# Side-chain swaps in a nanobody against an oomycete DUF5753 protein

A surface that mixes carboxylates, aliphatic side chains and an exposed strand poses a compound chemical problem. A binder must cover the nonpolar groups and satisfy the backbone without stripping water from charges that it cannot compensate. The site examined here, on a DUF5753 domain-containing protein from Oomycota, was of this kind, and the binder was a 126-residue nanobody (VHH).

Target sequence: MVHYTLAGRVSSEEYAICDRLLDIMAAILPDCQITKLPSRTDRWPNDAAKLMRLYGFNLPTSSNLVISDVAIWTDTGRLLCSDVDTFSTFVGRNYGVQLDLTEAEVLLYIKANVDELRRQEQQAGDMAT

Starting nanobody: QVQLQESGGGLVQAGGSLTLSCAVSGLTGSRYALGWFRQAPGKEREFVAAIYSSGGLRYYTDSVKGRFTISRDNAKNTVFLQMNSLKPEDTAVYYCAAAEGTGFSGLTRKSRYDYWGQGTQVTVSS

Predicted starting complex, target first:
């Protein structure tokens, strides 16, 4: 059994595509677990920095700011990849996963992910008050 | 030096099929996207399809998804565009293009692509 965690900027195309790839992978692998940690665009640099400190892995940076939109790691805490091309290559080679997309489909995935994060944040805020 | 050479264009009846090929040479990295664009007379060059070097992701414009298939020969740097159910509105010069680097963002935009072929004419008669 392997546990995959995806973290990233929820409004990015890279997060949306990696999220879709993980869902496909989970549908065909009986012992795959997935955790998703979406971040708002304004929070992602801070959240990414926390992940690098917590797990000790490196993400691409410029002037000490994370420039990748995603991070994917396994239950070992070791970074698997930080971009769609590397992740799609990995799932294609190891699991035969392939994904056909249009720009309209990616925009729909982004909207769904952003809306879901907003709902979760509203629910958490309601409980805190 | 990166070179791209298209082939396989021609005249075909509506409803017909055609396969375009693009031979790619001179790419030194393993991380790149290969794509097809087309330009009809009097129009801007527009995105058709793209594939990453390892072939796990394929990107299509809405109007061709389900009719066109982009594929790649993993042993060679050759990309193909299988065009089925062709329509007169598919008539255009088709260009092969290559984009170095990582990331899926912007693959539908011609400015993302660093290298271009000279084009091959596809004409679909009604």
């Amino acid at each position: 059994m392997v546990h995959y965690t995806l973290a990233g900027r929820v409004s990015s195309e890279e997060y949306a595509i990696c999220d879709r790839l993980l869902d496909i992978m989970a549908a065909i692998l009986p012992d795959c677990q997935i955790t998703k940690l979406p971040s708002r665009t304004d929070r992602w640099p801070n959240d990414a920095a926390k992940l690098m400190r917590l797990y000790g892995f490196n993400l691409p940076t410029s002037s000490n700011l994370v420039i990748s939109d995603v991070a994917i790691w396994t239950d070992t805490g070791r970074l698997l990849c930080s971009d769609v091309d590397t992740f799609s290559t990995f799932v294609g080679r190891n699991y035969g996963v392939q994904l056909d997309l249009t720009e309209a489909e990616v925009l729909l995935y982004i909207k769904a992910n952003v809306d879901e994060l907003r709902r979760q944040e509203q629910q958490a805020g309601d409980m805190a008050t | 030096q990166v070179q791209l050479q298209e082939s396989g264009g021609g005249l075909v009846q509506a409803g017909g099929s055609l396969t375009l090929s693009c031979a790619v040479s001179g790419l030194t990295g393993s991380r790149y996207a290969l794509g097809w664009f087309r330009q009809a007379p009097g129009k801007e060059r527009e995105f058709v399809a793209a594939i990453y070097s390892s072939g796990g992701l394929r990107y299509y414009t809405d109007s061709v998804k389900g009719r066109f298939t982009i594929s790649r020969d993993n042993a060679k740097n050759t990309v193909f565009l299988q065009m089925n159910s062709l329509k007169p509105e598919d008539t255009a010069v088709y260009y092969c293009a290559a984009a170095e680097g990582t990331g899926f963002s912007g693959l539908t935009r011609k400015s993302r692509y660093d290298y271009w072929g000279q084009g091959t004419q596809v004409t679909v008669s009604s």

All structures and effects on binding described here were predicted by computation, and none was measured. Residues are numbered sequentially along each chain, without an antibody numbering scheme. In each round, a script made one swap in the template, meaning the best design up to that point.

In the starting model, the backbone of binder residues Gly56, Arg58 and Tyr60, running from the second complementarity-determining region (CDR2) into the framework, paired with a target strand at Leu99 and Leu101. Arg31 of CDR1 formed a salt bridge with target Asp83, while CDR3 reached target Glu14, Ile17, Asp83, Val84 and Glu103.

## CDR3 and the segment along the target strand

In round 1, as a result of Thr102Glu in the binder's CDR3, predicted affinity was neither appreciably gained nor lost. The threonine had rested against target Asp83, whereas the glutamate found no lasting partner. Elsewhere, binder Ser54 lost its hydrogen bond to target Thr89, and binder Lys65 gained packing against target Glu105. The contact with Asp83 thus appeared dispensable, and the template was unchanged.

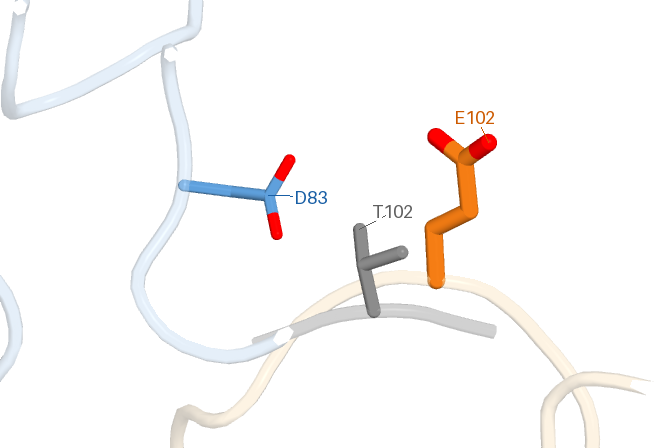
Thr102Glu is shown near target Asp83, with the old side chain in gray, the new one in orange and the target in blue. The close-ups each come from a single predicted structure, whose polar contacts are dashed; a bond that most other predictions lack is treated as absent in the text.

In round 2, Tyr59Gly in CDR2 was expected to lower affinity for the target. The tyrosine had lain across target Leu101, Thr102 and Glu103, but glycine only grazed Leu101. Lost packing and a more flexible backbone probably outweighed gains such as a hydrogen bond from binder Arg58 to target Gln98. Tyr59 was retained.

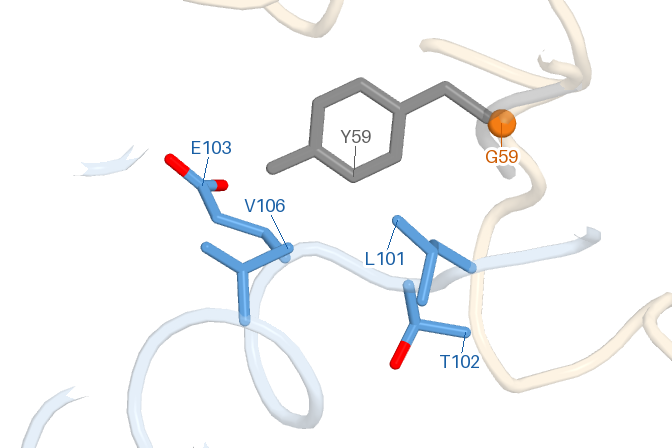
Tyr59Gly is shown with target Leu101, Thr102, Glu103 and Val106.

What Phe104Lys in CDR3 did to predicted binding in round 3 was strengthen it. Lysine kept the backbone hydrogen bond to target Glu14 but gave up the ring's contacts with target Ile17 and Val84. New backbone hydrogen bonds joined binder Ser53 to target Asp85 and binder Gly106 to target Glu13, while binder Arg31 and Ser54 lost their bonds to target Thr86 and Thr89. A positive charge may have suited the acidic surroundings, although the lysine formed no salt bridge. This variant became the template.

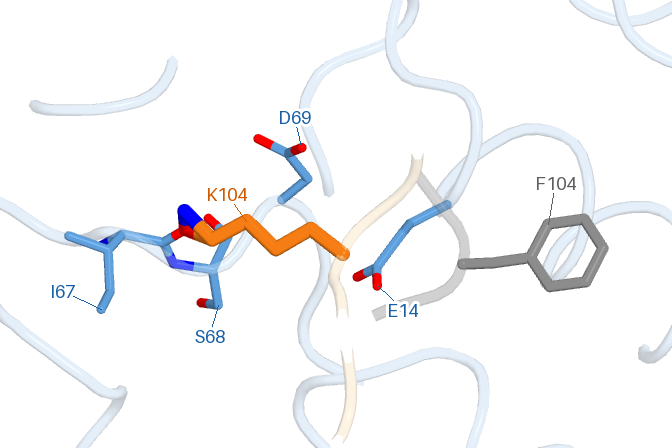
Phe104Lys is shown with target Glu14, Ile67, Ser68 and Asp69, the old binder superposed on the new pose.

## Contacts around target Ile17 and Asp85

With Leu57Ile in CDR2, round 4 saw modelled affinity decline. Leucine had touched target Ile17, Ser88, Leu99 and Leu101, of which isoleucine reached only Ile17 and Ser88. Branching closer to the backbone apparently kept the side chain from the strand leucines. The backbone bond from binder Ser53 to target Asp85 also disappeared, and the swap was dropped.

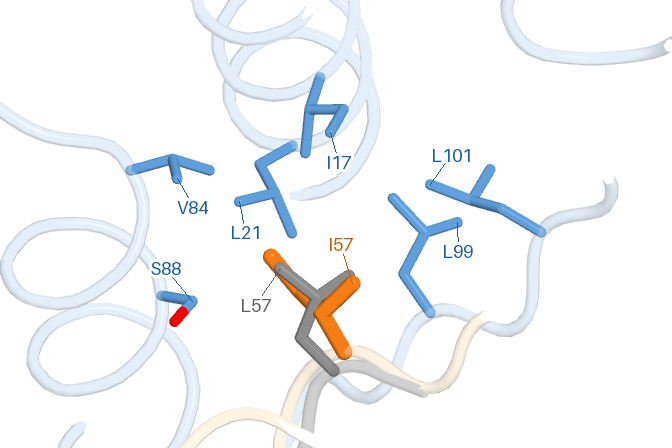
Leu57Ile is shown among target Ile17, Leu21, Val84, Ser88, Leu99 and Leu101.

In round 5, Thr102His in the binder's CDR3 was predicted to reduce affinity. In this template the threonine only brushed target Asp83 and Asp85, and histidine made no persistent contact. Glutamate had lost contact here without penalty, so the cost may have been indirect: the binder's Ser53 backbone bond, which the starting design had lacked, was lost again. Threonine stayed.

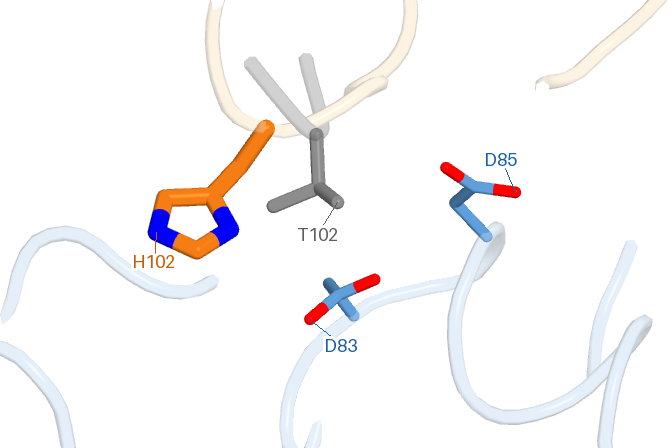
Thr102His is shown beside target Asp83 and Asp85.

The effect of Leu57Tyr in CDR2, in round 6, was to weaken predicted binding greatly. Tyrosine kept contact with target Ile17, Ser88 and Leu99 and exchanged Leu101 for Val84, while binder Ser53 lost its backbone bond. The larger ring may have fitted only by displacing the loop, as a new backbone bond from binder Gly55 to target Gln98 suggested. The template kept Leu57.

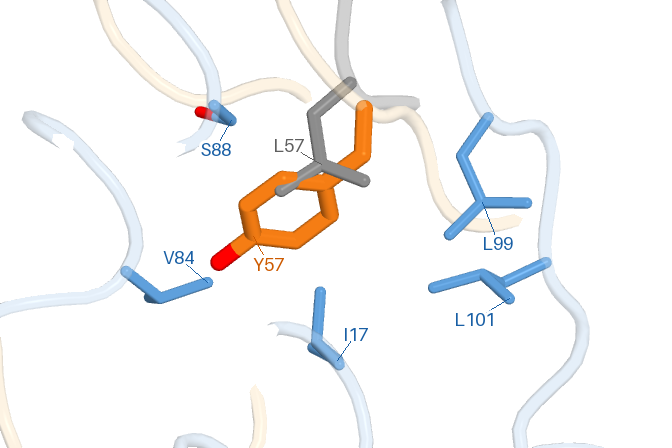
Leu57Tyr is shown with target Ile17, Val84, Ser88, Leu99 and Leu101.

In round 7, as a result of Tyr52Leu in CDR2, much predicted affinity was lost. Tyrosine had covered target Val84 and Asp85, whereas leucine met only Asp85. The backbone bonds from binder Ser53 and Gly106 vanished, as did the contact of binder Leu57 with target Ser88, so the tyrosine may have helped seat its neighbours. Renewed bonds from binder Arg31 to target Asp83 and Thr86 did not compensate, and the swap was discarded.

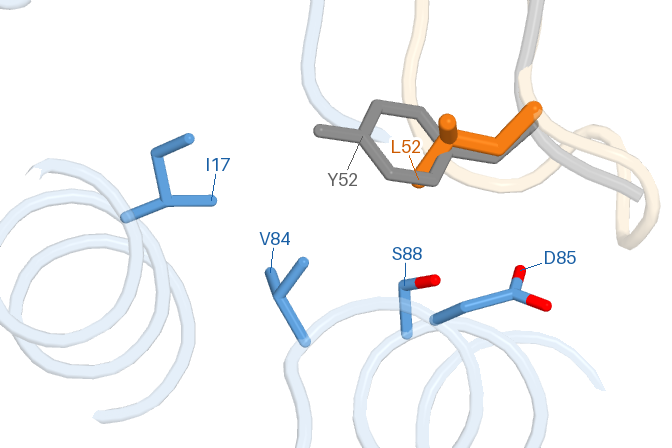
Tyr52Leu is shown with target Ile17, Val84, Asp85 and Ser88.

In round 8, Gly103Asn in the binder's CDR3 was expected to lower affinity sharply. Both residues made only glancing contact with target Glu14, and the other changes, loss of the binder's Ser53 backbone bond and recovery of its Arg31 bonds, did not explain so large an effect. The loop may have needed a conformation accessible mainly to glycine, which was kept.

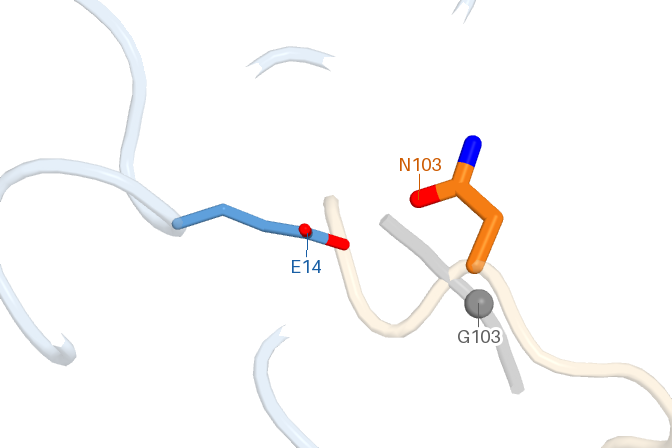
Gly103Asn is shown next to target Glu14.

What Tyr52Phe in CDR2 did to modelled binding in round 9 was weaken it severely. The ring still lay against target Val84 and Asp85, yet binder Ser53 lost its backbone and side-chain bonds to Asp85, and binder Leu57 left target Ser88. Together with the leucine variant, this implied that the tyrosine hydroxyl helped organize the region, although no hydrogen bond from it to the target was seen. Tyr52 remained.

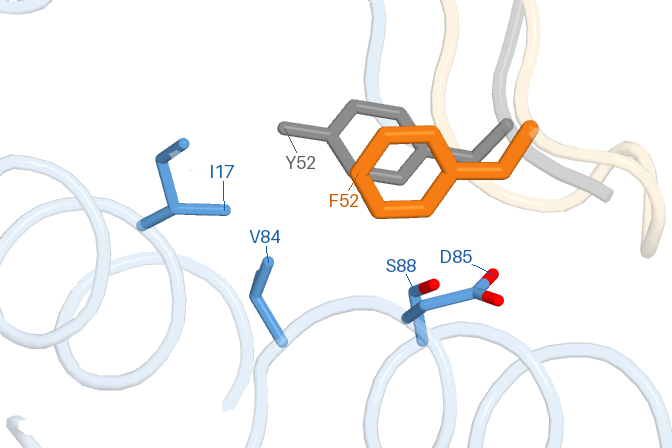
Tyr52Phe is shown against target Ile17, Val84, Asp85 and Ser88.

In round 10, as a result of Ser53Asn in CDR2, computed affinity fell. Serine had hydrogen-bonded to target Asp85 through both backbone and hydroxyl, whereas asparagine scarcely met it. An amide can also donate hydrogen bonds, but its greater length probably spoiled the close fit around the carboxylate. The swap was not carried forward.

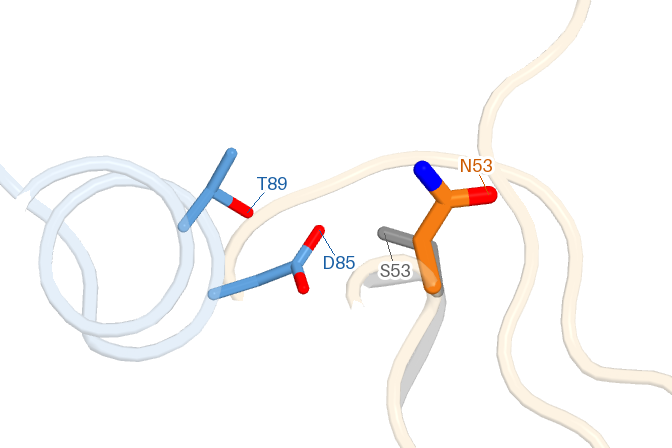
Ser53Asn is shown with target Asp85 and Thr89.

In round 11, Leu57Asp in CDR2 was predicted to lower affinity greatly. The complex could not be modelled reliably, so no new contacts could be assigned. Leucine had sat among target Ile17, Ser88, Leu99 and Leu101, a largely nonpolar setting in which burying a carboxylate would presumably be costly. The template stood.

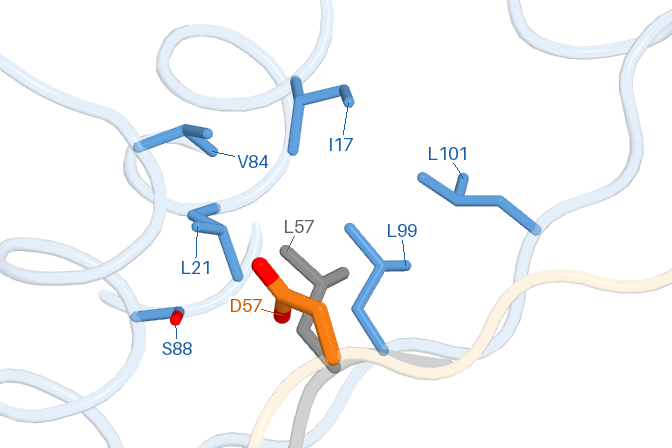
Leu57Asp is shown on the earlier design's pose, with target Ile17, Leu21, Val84, Ser88, Leu99 and Leu101.

## The helices bearing target Glu103 and Thr89, and the flanking binder loops

The effect of Thr108Ser in CDR3, in round 12, was to weaken predicted binding. Threonine had only skimmed target Glu103, while serine both pressed against it and hydrogen-bonded to it. However, binder Ser53 lost its backbone bond and binder Leu57 its contact with target Ser88. The local gain seemed to come at the expense of the CDR2 fit, and Thr108 was retained.

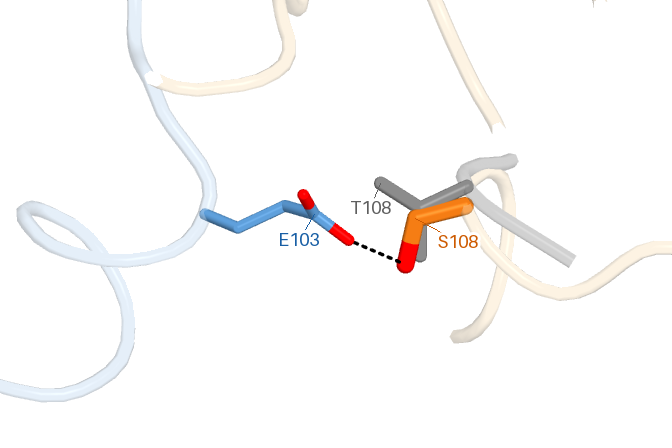
Thr108Ser is shown beside target Glu103.

With Ser54Glu in CDR2, round 13 brought a large loss of predicted affinity. Serine had rested on target Thr89, and the variant yielded no trustworthy placement on the target. Added bulk or repulsion from nearby target Asp85 was a plausible but unconfirmed cause. The swap was rejected.

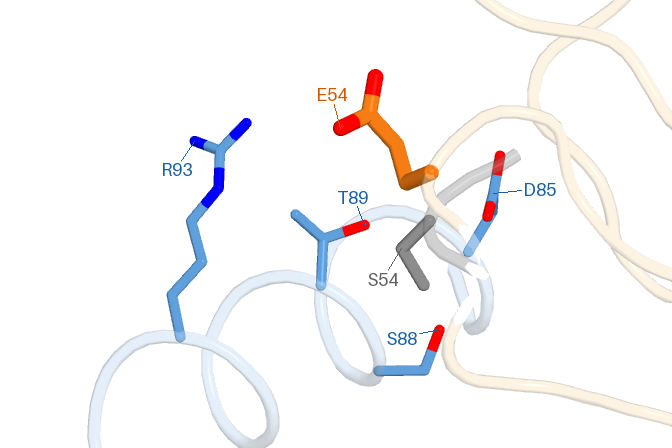
Ser54Glu is shown on the earlier design's pose, with target Asp85, Ser88, Thr89 and Arg93.

In round 14, Gly101Ser in the binder's CDR3 was expected to raise affinity for the target. Neither residue made a stable target contact, but binder Arg31 regained its salt bridge with target Asp83 and its hydrogen bond to target Thr86. Unlike in rounds 7 and 8, these came without loss of the Ser53 backbone bond. Serine may have acted indirectly by restricting the loop, and the variant became the template.

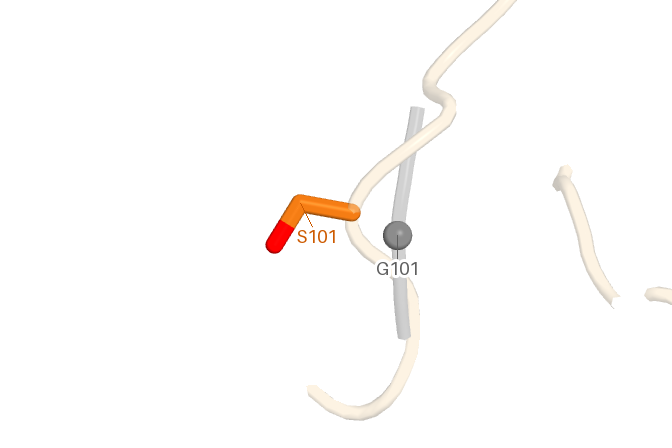
Gly101Ser is shown with no target residue close enough to be drawn.

What Gly56Phe in CDR2 did to predicted binding in round 15 was strengthen it. The backbone pairing with target Leu99 persisted, and the new ring settled against target Gly92 and Arg93. Binder Ser54 also recovered its hydrogen bond to target Thr89. A helical glycine leaves a shallow surface that a ring can cover, and this added packing probably explained the gain. The swap joined the template.

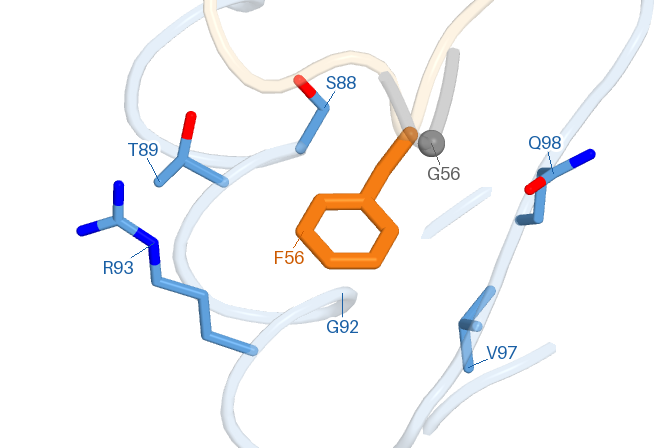
Gly56Phe is shown with target Ser88, Thr89, Gly92, Arg93, Val97 and Gln98.

In round 16, as a result of Gly29Phe in CDR1, predicted affinity stayed about the same. Neither residue engaged the target steadily, so the ring apparently had nothing to cover. Contacts gained elsewhere, including a backbone bond between binder Tyr60 and target Glu103, brought no clear benefit. The swap was not adopted.

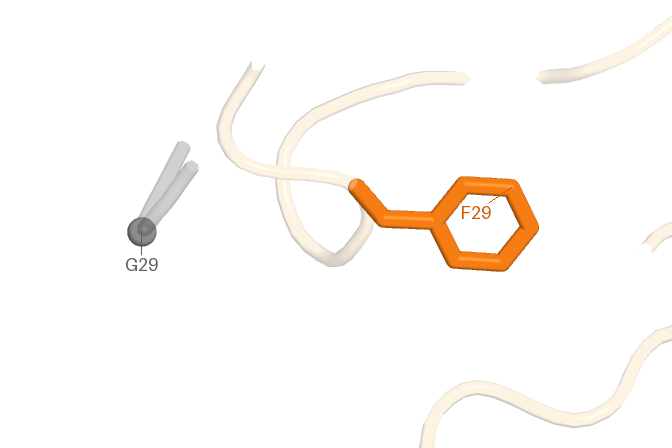
Gly29Phe is shown with the old binder superposed on the new pose and no target residue near enough to be drawn.

## The complete interface

The best design was that of round 15, which combined Gly56Phe, Gly101Ser and Phe104Lys. It was predicted to bind far better than the starting nanobody, and its interface was modelled with confidence.

Final nanobody: QVQLQESGGGLVQAGGSLTLSCAVSGLTGSRYALGWFRQAPGKEREFVAAIYSSGFLRYYTDSVKGRFTISRDNAKNTVFLQMNSLKPEDTAVYYCAAAESTGKSGLTRKSRYDYWGQGTQVTVSS

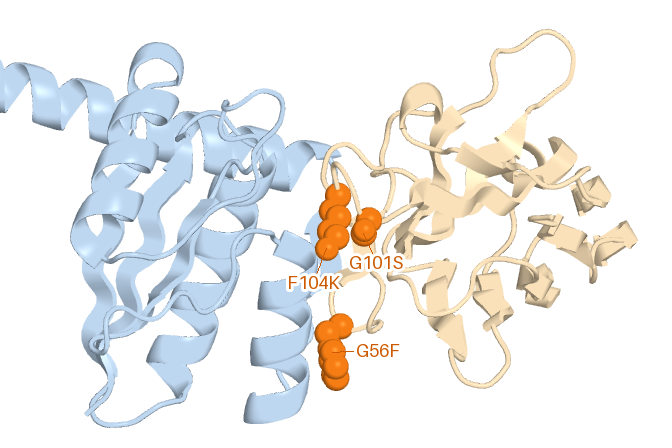
The final complex is shown with the target in pale blue, the binder in pale orange and the side chains that differ from the start as orange spheres.

The predictions favored an interface carried by CDR2 and the adjoining framework. Binder positions 56, 58 and 60 paired with the target strand, supported by salt bridges from binder Arg58 and Lys65 to target Asp100 and Glu105. Along this segment, the preferred binder side chains were an aromatic ring at 56, leucine at 57 and tyrosine at 59. Around target Asp85, the models favored binder Tyr52 with its hydroxyl and small serines at 53 and 54, with Arg31 bridging to target Asp83 and Asp85. In CDR3 they favored serine at 101, glycine at 103 and lysine at 104, although none of these held a steady target contact in the final model.

The predictions disfavored a β-branched, aromatic or acidic replacement for binder Leu57, removal of the Tyr59 side chain, leucine or phenylalanine at 52, and larger residues at 53, 54 and 103. Histidine at 102 and serine at 108 also fared worse. Many of the disfavored swaps cost binder Ser53 its backbone bond to target Asp85, so the models appeared to reward new contacts chiefly when the existing fit of CDR2 was preserved.